The starting design is an 81-residue minibinder that lays two helices against a winged helix-turn-helix DNA-binding protein from Syntrophobacteraceae. All structures and outcomes here are computed predictions, not measurements.

Target: MDFLTERKPTKAQHKETLKRLRTLRQDTVQRVAAQVKAQKKCIASIKSALRDGPKTVPEIAEATGLSPQETLWWIASLKKYGMIFERDKSGAYFTYGLAEDQVPKSAPPTES

Starting design: SLLSKEELISKLKELVDKDPEKAFEILLKNSGKFSPSFKEKAKKVSSMPVKFKRFFVKLFIQFGPGAESIFENFLVYSENQ

From the binder's fourth helix, F55, K58, L59, Q62 and F63 gather around target W73. From its fifth, I70 nestles among target L72, I75, A76 and Y96, while S69 and N73 form hydrogen bonds to the target's strands. Edits always refer to binder residues.

Would dropping the design with F55G and N73V mean missing a better binder?

No, predicted binding falls sharply, and no reliable pose emerges. Glycine removes the ring lying against target Q69 and W73. Valine cannot reproduce asparagine's hydrogen bonds to target Y96 and the backbone of target F94. Either loss could be responsible.

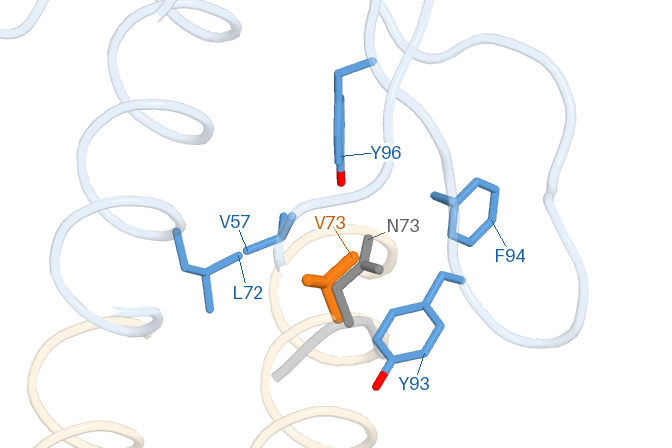
N73V, overlaid on the earlier pose near target V57, F94 and Y96, with the old side chain gray, the new one orange and target residues blue. In every panel, a dashed line is a polar contact in that particular model; a bond that most other predictions lack is treated as absent in the text.

How does the design with I70H and N73H fare against the running best?

It is predicted to fare far worse, with no dependable placement. Both positions lie on the fifth helix, where polar rings may fit poorly into I70's hydrophobic pocket and N73's spot beside target V57 and F94.

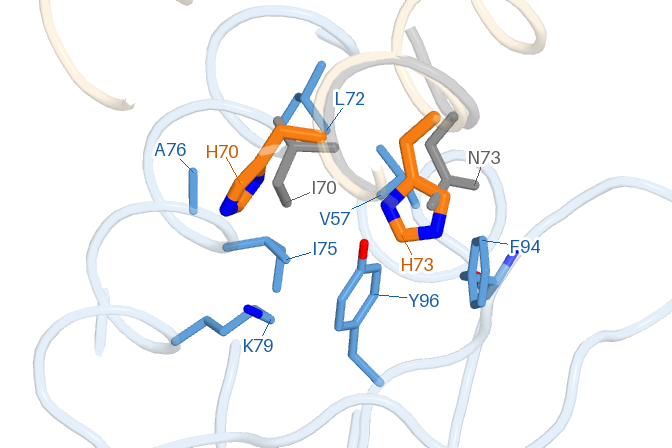
I70H and N73H, overlaid on the earlier pose near target V57, L72, F94 and Y96.

Does binding get worse or better with E72Q and N80Q?

Better, the prediction says, and both edits carry forward in a new running best. Binder position 72 loses its charge but still rests on target F94. Near the binder's end, N80 only grazes target Y93, whereas the longer Q80 hydrogen-bonds to it. Binder N73 now contacts that tyrosine too. The extra reach may help, though neither edit is tested alone.

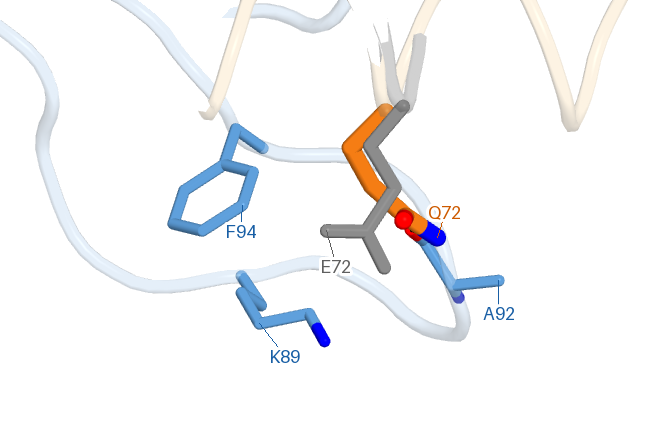
E72Q beside target K89, A92 and F94.

Would anything be lost by passing over F55T with N73I?

No, expected binding is far weaker, and the pose is uncertain. Threonine offers target W73 much less surface than phenylalanine does. Isoleucine is hydrophobic, like target V57 and F94 nearby, but its side chain cannot hydrogen-bond to the F94 backbone.

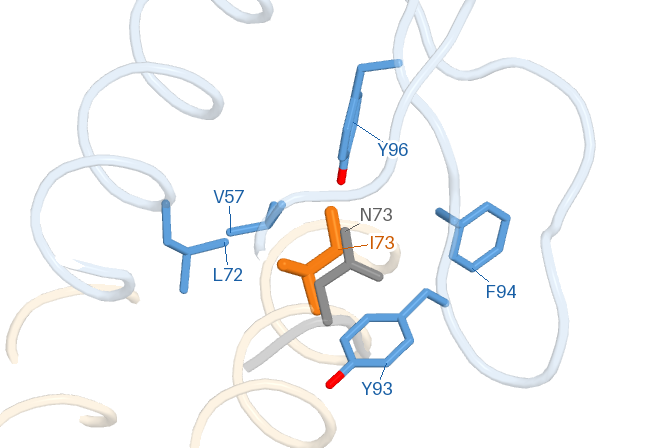
N73I, overlaid on the earlier pose near target V57, Y93 and F94.

How does S69E with N73M compare with the running best?

It is modelled as far worse, without a trustworthy pose. Binder S69 hydrogen-bonds to target E86 and Y96, so glutamate would bring a second negative charge close to E86. Methionine also gives up binder N73's bond to the target backbone.

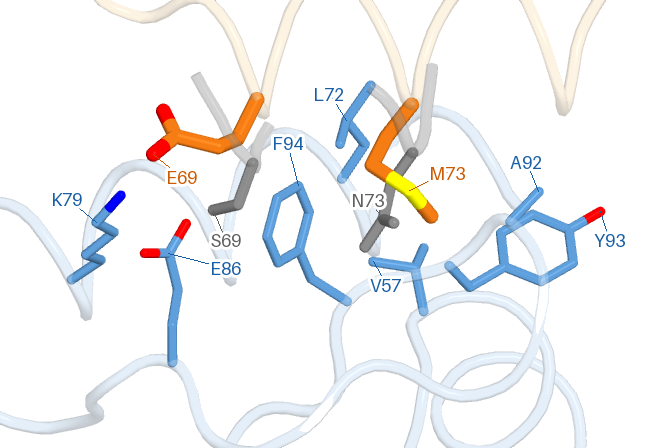
S69E and N73M near target V57, E86 and F94.

Is binding likely to weaken or strengthen with S69E and F74Q?

It is predicted to weaken greatly, and placement is unresolved. Binder N73 is intact this time, which adds to the suspicion that glutamate suits position 69 poorly. However, F74Q also removes a hydrophobic partner for target L72.

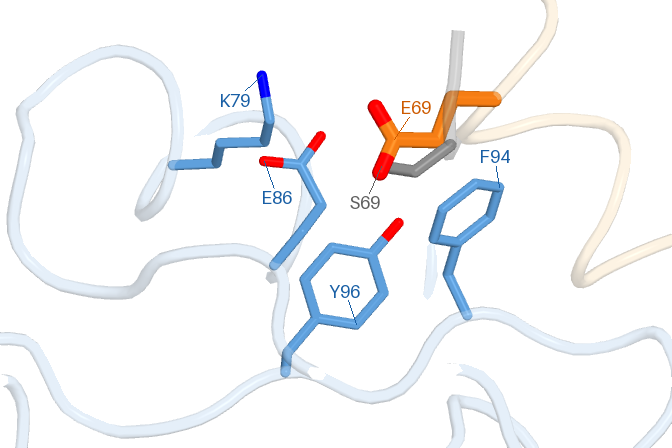
S69E, overlaid on the earlier pose near target K79, E86, F94 and Y96.

Would skipping L12A with K33V mean overlooking a better binder?

No, predicted binding is about the same, so the running best stands. These positions lie in the binder's first and second helices, and neither makes lasting contact with the target before or after.

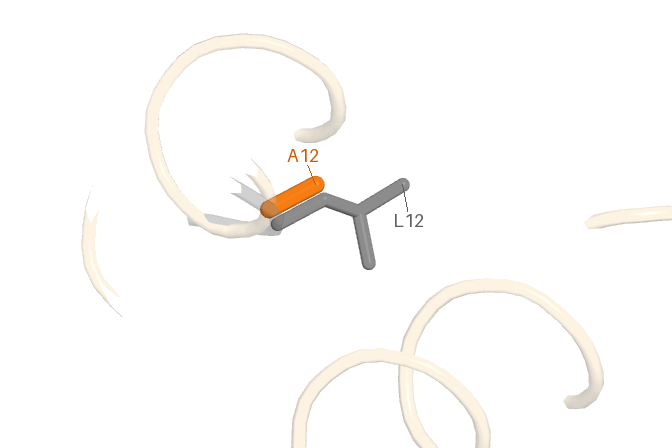
L12A, with no target residue close enough to draw.

How does the design with F63V and S69V fare?

Far worse, by prediction. Binder F63 spans target W73, A76, S77 and K80, but valine reaches only A76. Binder V69 still touches target E86 and F94, yet lacks serine's hydrogen bonds. Binder K58, Q72 and N73 also lose contacts, and a new hydrogen bond from binder Q62 to target S77 apparently cannot compensate.

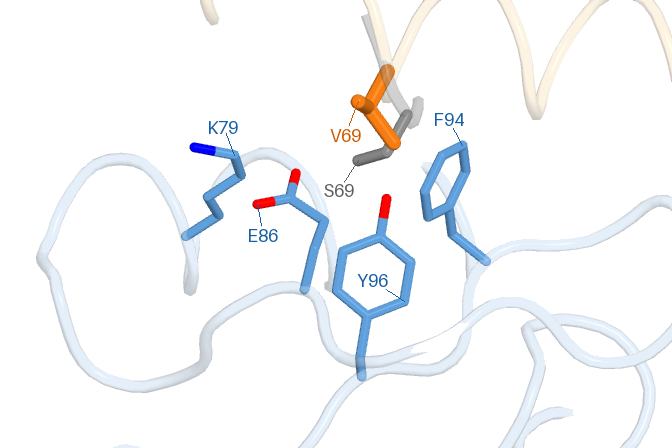
S69V beside target E86, F94 and Y96.

Do F55R and I70R make binding worse or better?

Much worse, the model suggests, with no convincing pose. Arginine at 55 replaces the ring against target W73. At 70 it would push a long, charged side chain among target L72, I75 and A76, where burial is probably costly.

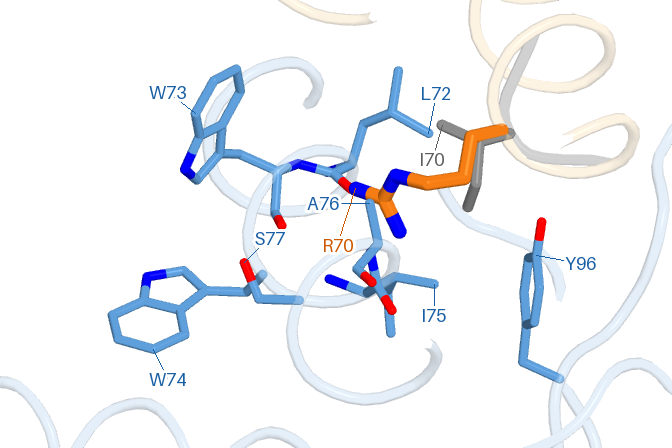
I70R, overlaid on the earlier pose near target L72, I75, A76 and Y96.

Would dropping F52Y with N73D mean missing a better binder?

Yes, predicted binding is far better, and both edits join the running best. Binder F52, on the fourth helix, makes no steady contact, and tyrosine only brushes target Q69. Aspartate is about asparagine's size and keeps its contacts with target V57, Y93 and F94, including the backbone hydrogen bond. It also packs against target Y96 and restores a hydrogen bond to it, present at the start but absent from the previous best. N73D thus seems the likelier contributor, though it is not isolated.

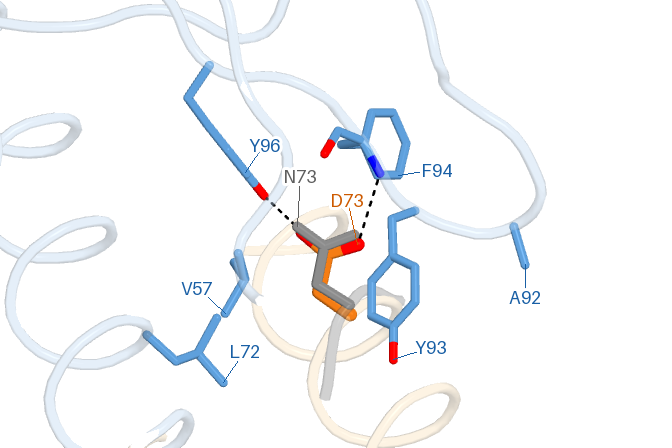
N73D among target V57, Y93, F94 and Y96.

How does F55R with Q62E measure up to the running best?

About equally in the prediction, so neither edit is kept. Binder R55 retains contact with target Q69 but loses W73. Binder E62 keeps glutamine's contacts with target W73 and K80 and adds a salt bridge to that lysine. The effects may cancel, or both may be small. This tolerance of F55R points toward I70R as the earlier problem.

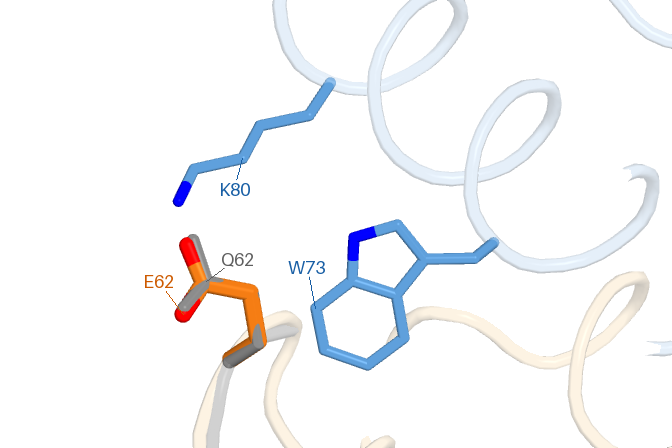
Q62E beside target W73 and K80.

Does binding decline or improve with I70K and Q80H?

It is expected to decline steeply, with no reliable pose. Lysine brings charge into the hydrophobic pocket by target L72 and I75, while histidine may not reproduce binder Q80's hydrogen bond to target Y93.

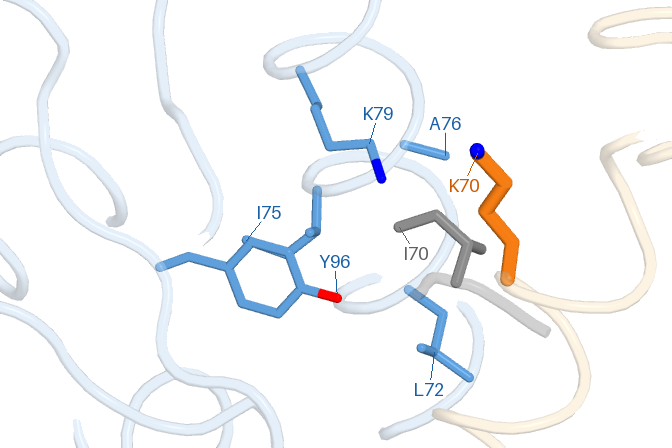
I70K, overlaid on the earlier pose near target L72, I75, A76 and Y96.

Would leaving out Y52Q with D73P sacrifice a better binder?

No, computed binding is far poorer and the pose is unclear. Binder Y52 has only a marginal contact with target Q69 to lose. Proline seems the greater disturbance, since it removes aspartate's hydrogen bonds to target F94 and Y96 and may bend the fifth helix.

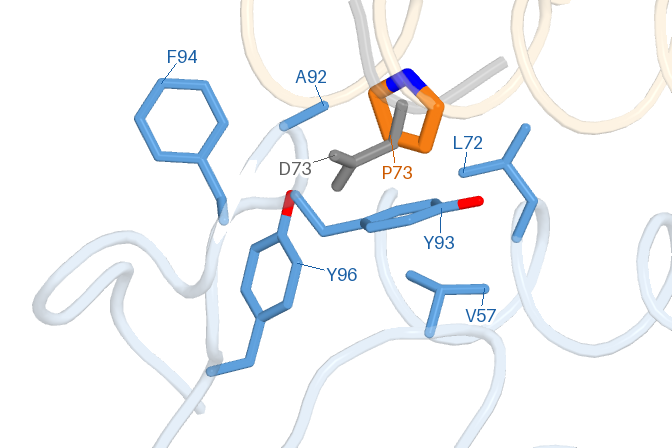
D73P, overlaid on the earlier pose near target V57, F94 and Y96.

How does I70Q with D73F fare against the target?

It is predicted to do far worse than the running best and finds no dependable placement. Glutamine puts a polar group in isoleucine's hydrophobic pocket. Phenylalanine puts a bulky ring where aspartate hydrogen-bonds to target F94 and Y96. Both are plausible mismatches.

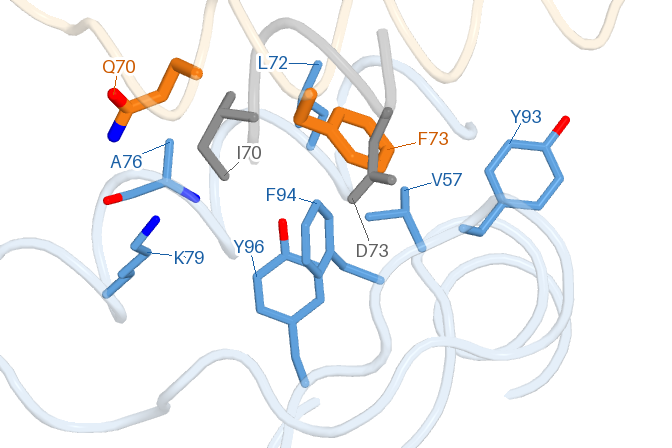
I70Q and D73F, overlaid on the earlier pose near target L72, A76, F94 and Y96.

Is binding worse or better with F55Q and K58L?

Neither, by prediction, and the running best stays. Binder Q55 loses target W73 and only skims Q69, while binder position 58 grazes target W73 as either lysine or leucine. The ring at 55 therefore appears dispensable here.

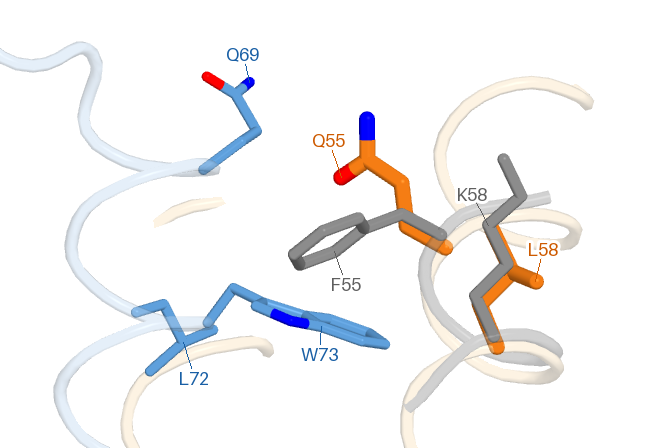
F55Q and K58L near target Q69, L72 and W73.

Would setting aside F55E with D73E mean missing a better binder?

No, modelled binding drops heavily, without a credible pose. Glutamate at 73 keeps the charge, but its extra carbon may misalign the hydrogen bonds to target F94 and Y96. F55E, which swaps the ring by target W73 for an acid, could also contribute.

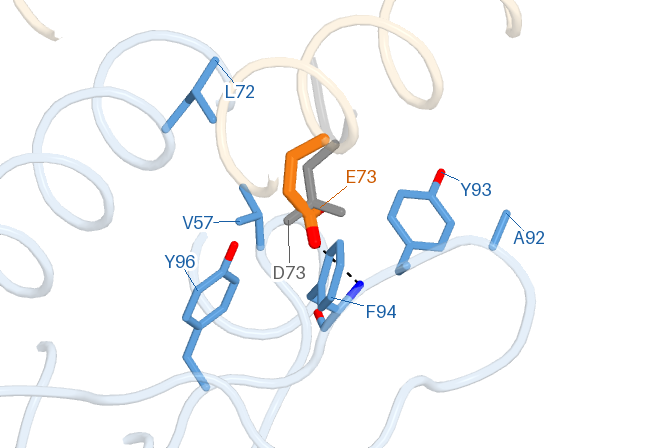
D73E, overlaid on the earlier pose near target V57, F94 and Y96.

The best design overall carries F52Y, E72Q, N73D and N80Q. It is predicted to bind far better than the start, with a confidently modelled interface.

Final design: SLLSKEELISKLKELVDKDPEKAFEILLKNSGKFSPSFKEKAKKVSSMPVKYKRFFVKLFIQFGPGAESIFQDFLVYSEQQ

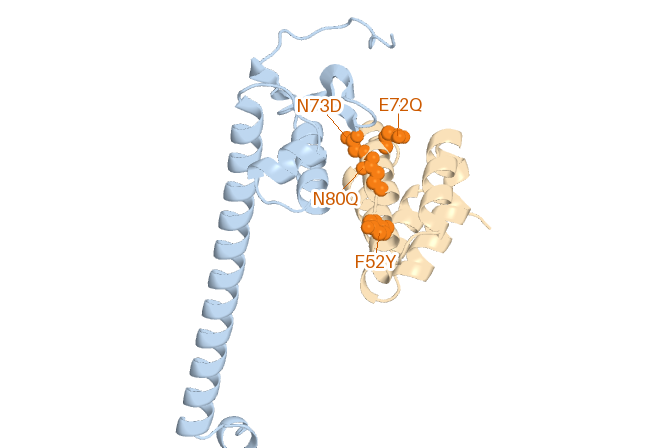
The final complex, with the target pale blue, the binder pale orange and side chains that differ from the start as orange spheres.

What does this target want from a binder?

Since edits always come in pairs, each preference is an inference. The predictions favor a fifth helix with a short hydrogen-bonding side chain at 73, aspartate or else asparagine, facing target Y96 and the F94 backbone. They favor hydrophobic isoleucine at 70 against target L72, I75 and A76, and small, polar serine at 69 beside target E86. The best design also sets binder F74 against target L72, Q72 against target F94 and Q80 against target Y93.

On the fourth helix, the predictions favor keeping F63's broad contact around target W73, while binder positions 55, 58 and 62 allow some variation. They argue against polar or charged residues at binder position 70, glutamate or valine at 69, and longer, bulkier or nonpolar replacements at 73.